Nanobody mutations at a helical surface of TnpV

The target was the TnpV protein from Emergencia sp. 1XD21-10, with this sequence: MNKRKISGERRKRMDLQKEEISYRKMGNVYLPEFQEDSEELIMEETVGKYGMMRARFLYEEKGATYSSMNLQGTLLPHLKEVNQTAEEMREMLIQKRVEALGLSEEMKNENPIKWVSSMQQITMEVENAIERELITI

The binder was a nanobody, which began as: QVQLVESGGGLVQPGRSLRLSCAASGYDLGFLSVAWYRQAPGKQRELVASITRNGSTNYADSVKGRFTISRDNGKNTVYLQMNSLKPEDTAVYYCNVRALDYWGQGTQVTVSS

Predicted structure:
């Protein structure tokens, strides 16, 4: 079990990390370590899927930026904003592409294989765009 | 997939202006960063200007103060206003959506007396 630290206060304290948290508490200079799957699930629950992806990118590739934002108390707001923006972007880009290609519920019923493959391609394109626009910058 | 159509190129005298347009279909450019690149004969393609979804801009040193990138989300179009054109600005200009790595076909700009 990774002992970075838990839900509570422990430095001089320890335990639930477990599940919890070995990552540092947001807004209290508590940095996640990204050492275990449970830490990632807690982060995703807090800031959403795209917020977690952004956090992981910053931690792995821009660690000084990650630490500075965490110490200044701006990390959590940034991650939540990234997630909200990404969800809006995803919805709009998928909808626009679906409209441009004429994909409909009737097509889904009449040719489900083509419908699924088209939706998978659109989704992959949109997710790649989100990653390049918002996550890995 | 995104379709990008550049227009506005042409032959102009030094010191004159041109405005290039990059119109998109299939995606909303308002959510995407867009860049203009150019490639002169025998040279590598180079970044000229870019604009992020939030409106932040960046320019190559060779065009700062002369070129302005902008967007009109209502027309789903990104523009490059090119003022005080010089012969060294002669190139094919390409519109690029960075997140999708998609490129238009290019529009020729020739600056010659």
């Amino acid at each position: 079990m990774n002992k970075r630290k838990i839900s509570g206060e422990r430095r001089k304290r320890m335990d639930l990390q477990k599940e919890e948290i070995s990552y540092r508490k947001m807004g209290n200079v508590y940095l996640p370590e990204f050492q275990e799957d449970s830490e990632e699930l807690i982060m995703e629950e807090t800031v959403g899927k795209y917020g977690m992806m952004r956090a992981r990118f910053l931690y792995e590739e821009k660690g000084a930026t990650y630490s500075s934002m965490n110490l200044q108390g701006t990390l959590l707001p940034h991650l939540k904003e990234v997630n909200q923006t990404a969800e809006e972007m995803r919805e709009m880009l998928i909808q626009k592409r679906v409209e441009a290609l004429g994909l409909s519920e009737e097509m889904k019923n009449e040719n489900p294989i083509k419908w699924v493959s088209s939706m998978q391609q659109i989704t992959m394109e949109v997710e790649n765009a989100i990653e390049r626009e918002l996550i890995t910058i | 997939q995104v379709q990008l159509v550049e227009s506005g190129g042409g032959l102009v005298q030094p010191g004159r202006s041109l405005r290039l347009s990059c119109a998109a279909s299939g995606y909303d450019l308002g959510f995407l960063s867009v860049a203009w690149y150019r490639q002169a004969p025998g040279k590598q393609r180079e970044l000229v200007a870019s604009i992020t979804r939030n409106g932040s801009t960046n320019y190559a040193d060779s065009v700062k103060g002369r070129f302005t990138i902008s967007r009109d989300n209502g027309k789903n179009t990104v523009y490059l206003q090119m003022n005080s054109l010089k012969p060294e600005d002669t190139a094919v200009y390409y519109c690029n959506v960075r997140a999708l790595d998609y490129w238009g076909q290019g529009t020729q700009v020739t600056v010659s007396s």

The site lay on helices, within target residues T85 to L101 and E125 to L134, and mixed hydrophobic side chains with charged ones. Numbering here is sequential along each chain, with no antibody scheme. All structures and binding outcomes were computed rather than measured. Each step mutated the parent sequence, meaning the best design up to that point.

The first step paired F31->Y in CDR1 with L100->F in CDR3, and the variant was predicted to bind more strongly than the starting design. Binder Y31 lay against target M89 and M92, as phenylalanine had. Binder L100 had touched only target A129, whereas F100 also reached L93 and E125, and binder V2 gained contact with target R97. The larger ring may have covered the surface better, though neither mutation was tested alone. Both were kept.

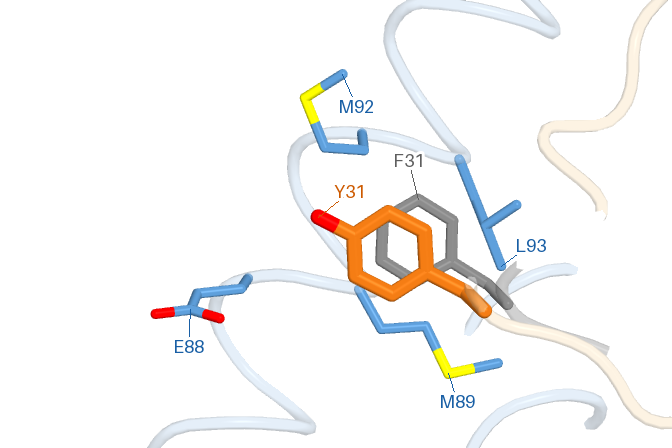
F31->Y is shown with the old side chain in gray, the new one in orange, and target E88, M89, M92 and L93 in blue. Each close-up shows one of several predicted models, with close polar atoms joined by dashes; only those that persist from model to model count as bonds in the text.

Next came S33->R in CDR1, which left the parent sequence as much the better predicted binder. Binder S33 had hydrogen-bonded to target E133 through both backbone and side chain. Arginine might seem a natural partner for glutamate, but the variant could not be placed reliably, suggesting that the short hydroxyl suited this spot better.

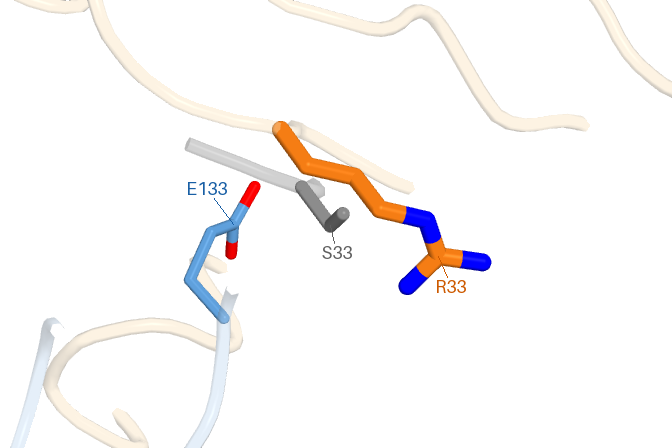
S33->R is shown beside target E133.

The variant combining G26->E and S33->R, both in CDR1, was predicted to bind about as well as the parent sequence. Where glycine had only grazed the target, E26 leaned on target R97 and A100 and formed a salt bridge with R97. Binder R33 retained just the backbone bond to target E133. Binder Y27 gained contacts with target L93, R97 and E125, while binder V2 lost target R97 and binder F100 lost target L93. The glutamate apparently offset the arginine's cost, but neither was adopted.

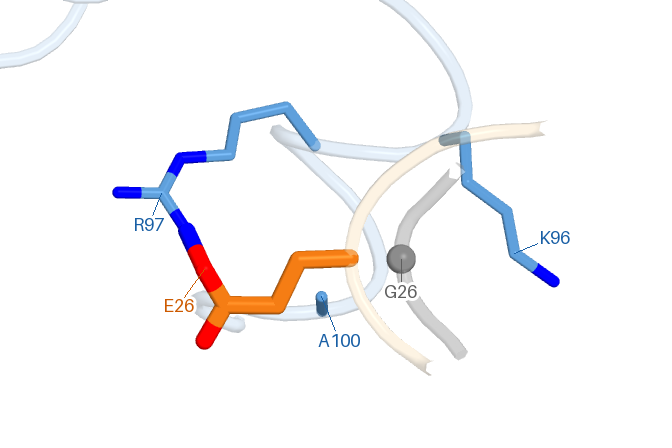
G26->E is shown near target K96, R97 and A100.

With R53->Q in CDR2 and F100->M in CDR3, modelled binding seemed far weaker than for the parent sequence. Binder R53 had rested on target L134, and binder F100 had spanned target L93, E125 and A129. No dependable complex emerged. Losing the broad, rigid ring was a plausible cause, but the two effects could not be separated.

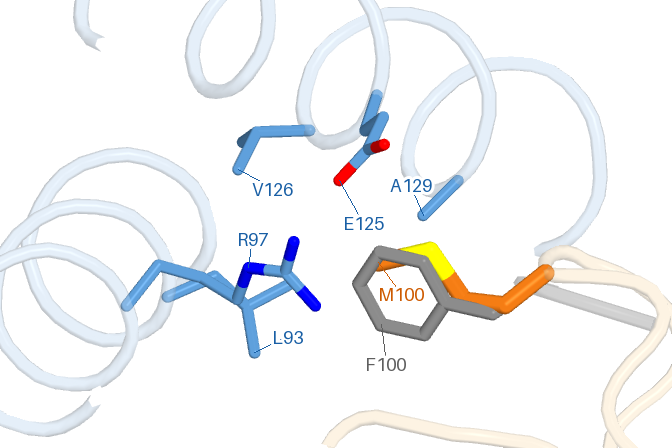
F100->M is shown among target L93, R97, E125, V126 and A129.

After Y31->N in CDR1, the parent sequence remained the better predicted binder. The variant's placement was uncertain, but a small, polar asparagine probably could not replace an aromatic ring against target M89 and M92. Methionines, being flexible and polarizable, tend to pack well against aromatic faces.

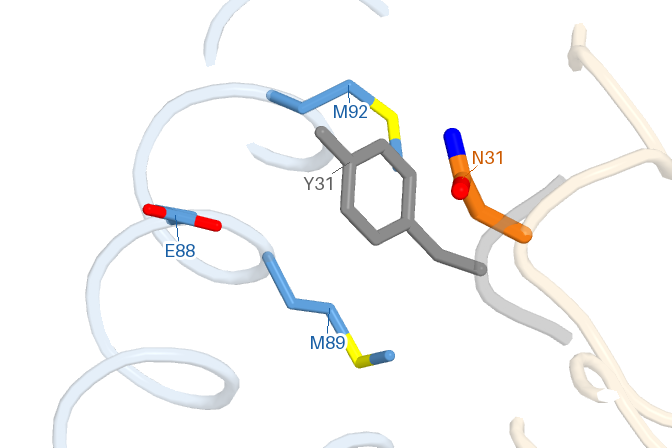
Y31->N is shown with target E88, M89 and M92.

The variant carrying S33->R and, in CDR3, A99->P was computed to bind far worse. Binder A99 had sat against target A129, and the new contacts could not be established. Proline restricts the backbone and removes its amide hydrogen, but S33->R had already been very costly alone, so proline's share was unclear.

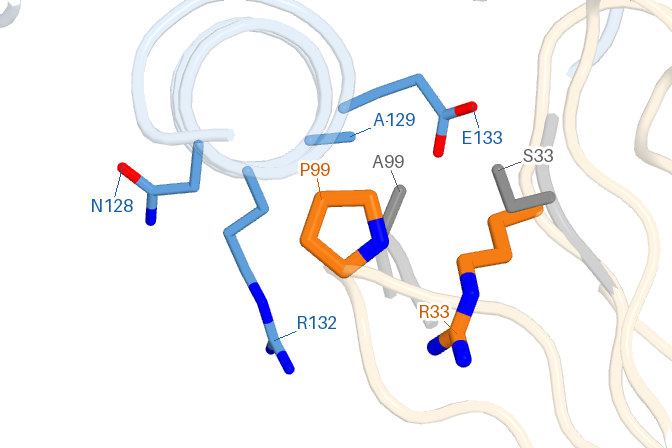
A99->P and S33->R are laid onto the parent's pose, near target A129, R132 and E133.

The next step joined Y31->H to A99->E, and predicted binding fell far below that of the parent sequence. There was no trustworthy structure to inspect. Histidine offered the target's methionines a smaller, more polar ring, while glutamate would have brought negative charge close to target E133. Either could have hurt.

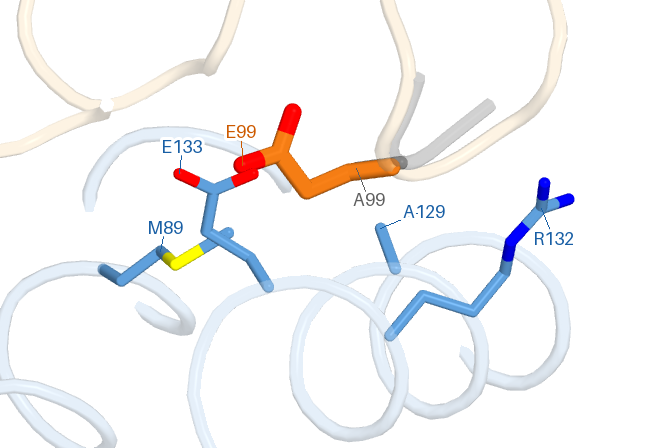
A99->E is overlaid on the parent's pose, with target M89, A129, R132 and E133.

Making D28->N in CDR1 and R98->G in CDR3 left the parent sequence far ahead in predicted binding. Binder D28 had only brushed the target, but binder R98 had hydrogen-bonded to the backbone of target R132 and formed a salt bridge with E133. Glycine would remove both interactions and loosen the loop, a reasonable but unproven explanation, since the mutations came together and the complex was unresolved.

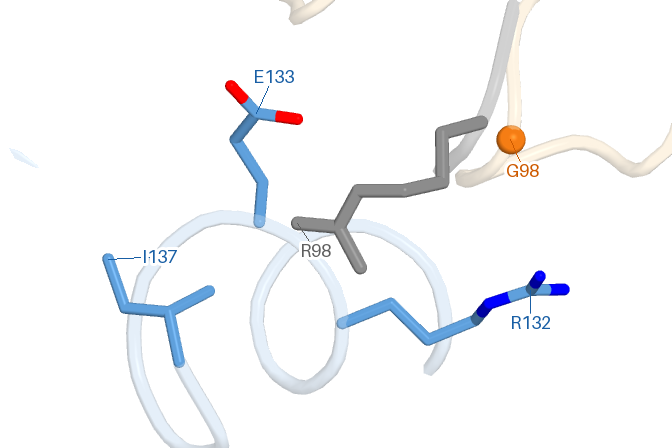
R98->G is laid onto the parent's pose, beside target R132, E133 and I137.

The variant with L32->V in CDR1 and D101->N in CDR3 was expected to bind much worse. Binder L32 had packed against target L93, while binder D101 had scarcely met target R132. The shorter valine may have fallen short of its partner, or the lost charge may have mattered. No reliable arrangement was available to decide.

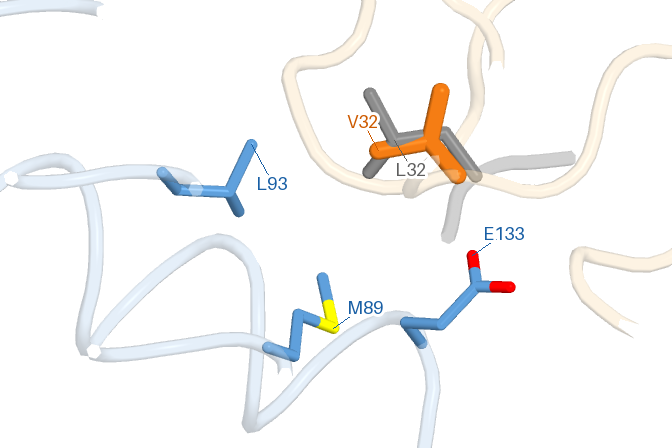
L32->V is shown with target M89, L93 and E133.

With Y31->R and R53->K, the nanobody seemed to bind far less strongly in the prediction. The old side chains had covered target M89 and M92, and target L134, respectively. Flexible, charged replacements were plausibly poor matches for those hydrophobic patches, although their positions could not be determined.

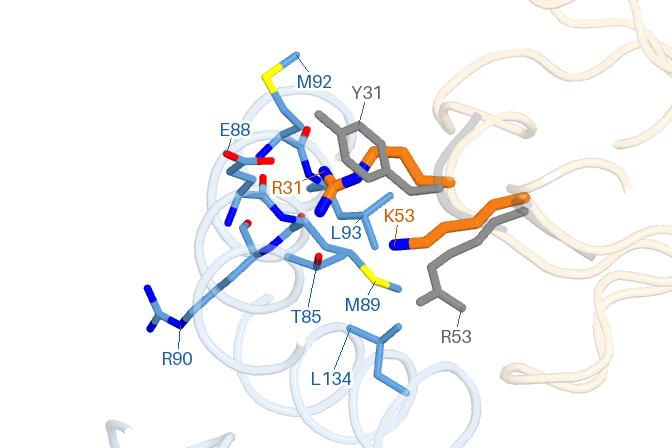
Y31->R and R53->K are overlaid on the parent's pose, near target M89, M92 and L134.

Then came A99->V alone, and the parent sequence was by far the better modelled binder. Alanine's methyl group had fitted against target A129, and the valine variant found no convincing placement. I took this to suggest a tight space, consistent with the pairs containing proline and glutamate here.

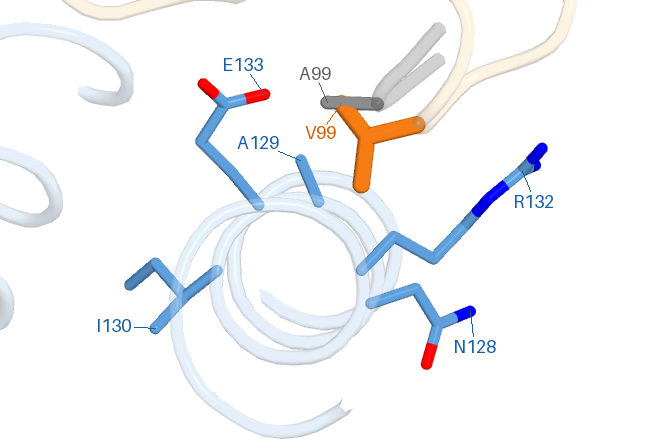
A99->V is laid onto the parent's pose, among target N128, A129, R132 and E133.

The S33->I variant was predicted to bind far worse. Its geometry was uncertain, but isoleucine had no hydroxyl to offer target E133 and would have put hydrophobic bulk beside that charge. As with arginine, losing serine's side-chain hydrogen bond was a likely cost.

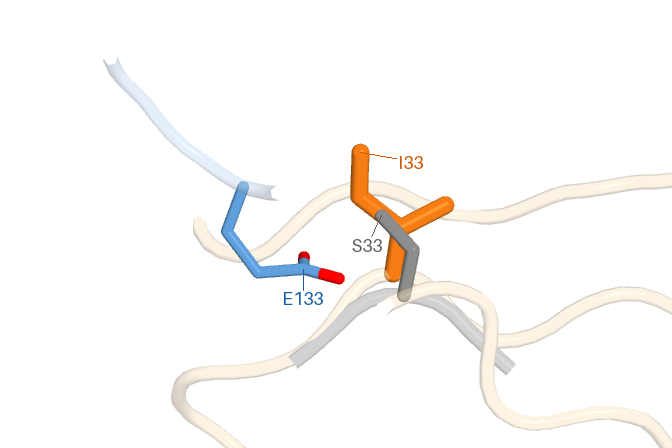
S33->I is shown next to target E133.

With Y27->W in CDR1, computed binding was far stronger than for the parent sequence. Binder Y27 had touched the target in the starting design but had no consistent contact in this parent, and tryptophan itself only skimmed target K96 and R97. Around it, however, binder V2 met target L101, the backbone of binder G26 hydrogen-bonded to target R97, and binder D28 settled against target K96. The large ring may have worked indirectly, by shaping the loop and the nearby N-terminus. It was carried forward.

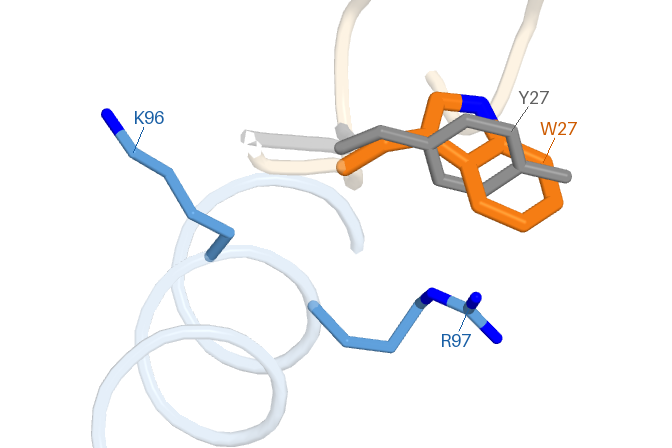
Y27->W is shown beside target K96 and R97.

Once R53->L was made in CDR2, the parent sequence was outperformed in predicted binding. Leucine lay against target L134 just as arginine had, and binder Y31 gained a hydrogen bond to target E88. Leucine probably supplied the hydrophobic contact without the cost of partly burying a charge. This mutation was kept.

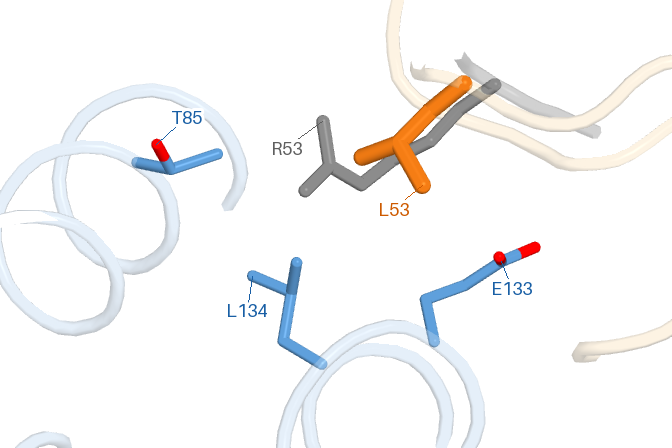
R53->L is shown with target T85, E133 and L134.

The variant with G26->Q and L32->M, both in CDR1, was modelled as binding far worse. Binder Q26 hydrogen-bonded to target R97 through its side chain, replacing glycine's backbone bond, and binder M32 still touched target L93. The losses lay at the binder's N-terminus, where Q1 gave up its backbone bond to target A100 and V2 left target R97 and L101. One or both mutations may have displaced that segment.

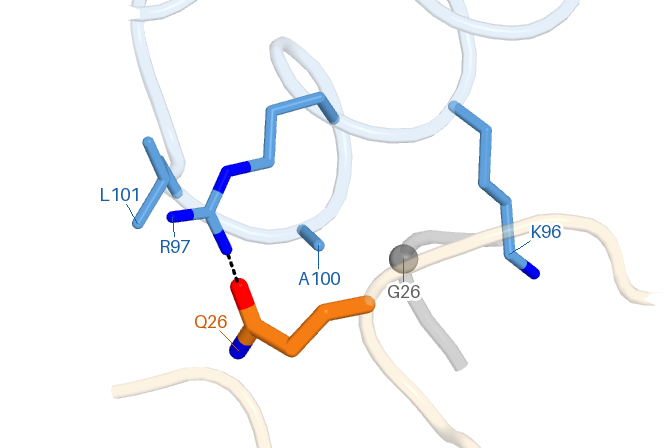
G26->Q is shown near target K96, R97, A100 and L101.

Combining G30->R in CDR1 with R98->Y in CDR3 gave stronger predicted binding than the parent sequence. Binder R30 lightly touched target M92, where glycine had made no lasting contact. Binder position 98 lost its salt bridge to target E133, but tyrosine packed against target R132 and bonded to it through the binder's backbone. Binder F100 added target V126, while binder V2 lost target R97. The new packing may have outweighed the lost charge pair, though the credit could not be divided. Both mutations were retained.

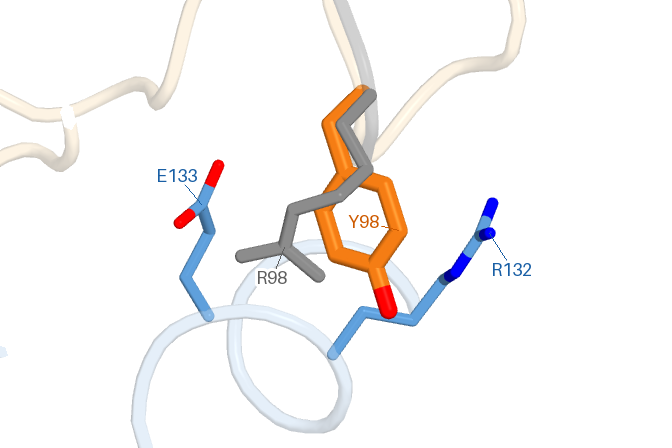
R98->Y is shown beside target R132 and E133.

After G26->S and Y31->I in CDR1, the parent sequence was expected to be much the better binder. Binder G26 had been at the fringe of the interface, while Y31 had covered target E88, M89 and M92. The variant could not be positioned with confidence. Losing either the ring or glycine's backbone freedom might have been responsible.

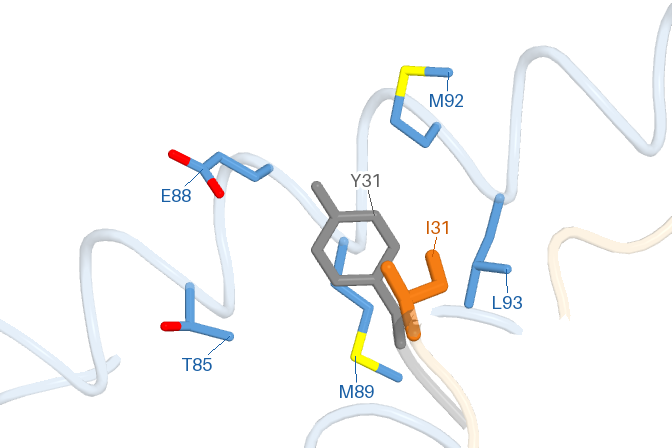
Y31->I is overlaid on the parent's pose, with target E88, M89 and M92.

The V34->T variant, altered in CDR1, was predicted to bind about as well as the parent sequence. Neither side chain made sustained contact with the target, and their similar shapes probably left the loop undisturbed. Valine stayed.

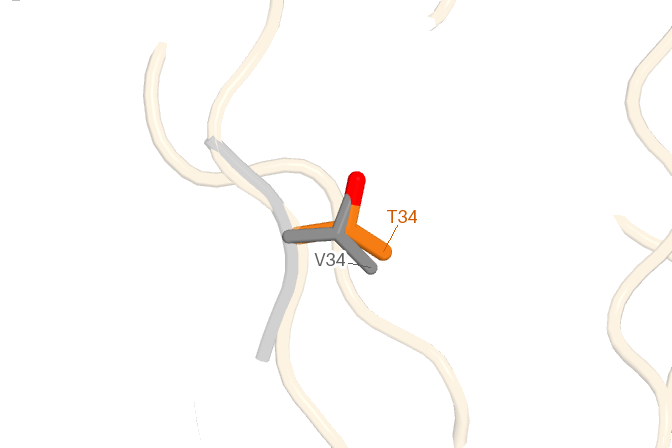
V34->T is shown with no target residue close enough to draw.

The best design overall carried Y27->W, G30->R, F31->Y, R53->L, R98->Y and L100->F, and was predicted to bind far better than the start, with a confidently modelled interface. Its sequence was: QVQLVESGGGLVQPGRSLRLSCAASGWDLRYLSVAWYRQAPGKQRELVASITLNGSTNYADSVKGRFTISRDNGKNTVYLQMNSLKPEDTAVYYCNVYAFDYWGQGTQVTVSS

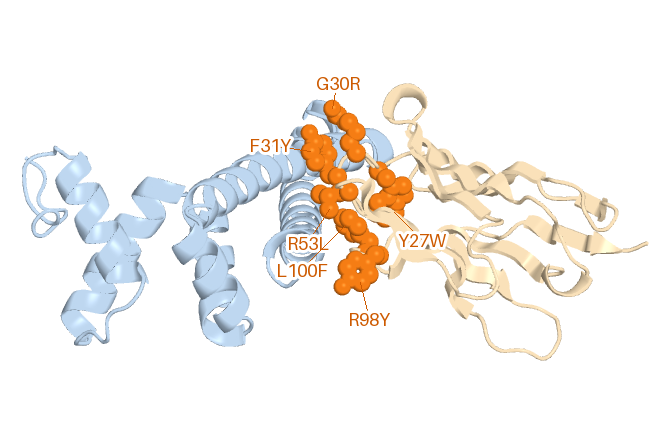
The whole final complex is shown with the target in pale blue, the binder in pale orange, and side chains that differ from the start as orange spheres.

Taken together, the predictions favored aromatic and hydrophobic coverage of these helices. That meant a ring at binder 31 over target M89 and M92, and phenylalanine at binder 100 across target L93, E125, V126 and A129. Leucines at binder 32 and 53 met target L93 and L134, and tyrosine at binder 98 lay against target R132, although the evidence for 32, 98 and 100 came only from paired mutations. Tryptophan at binder 27 appeared to support the neighboring contacts, at the edge where binder Q1 and V2 held target A100 and L101.

Among those large residues, the predictions favored two small ones: serine at binder 33 to hydrogen-bond with target E133, and alanine at binder 99 against target A129. They argued against adding bulk at either position, giving up the ring at binder 31, or pulling the binder's N-terminus away from the target.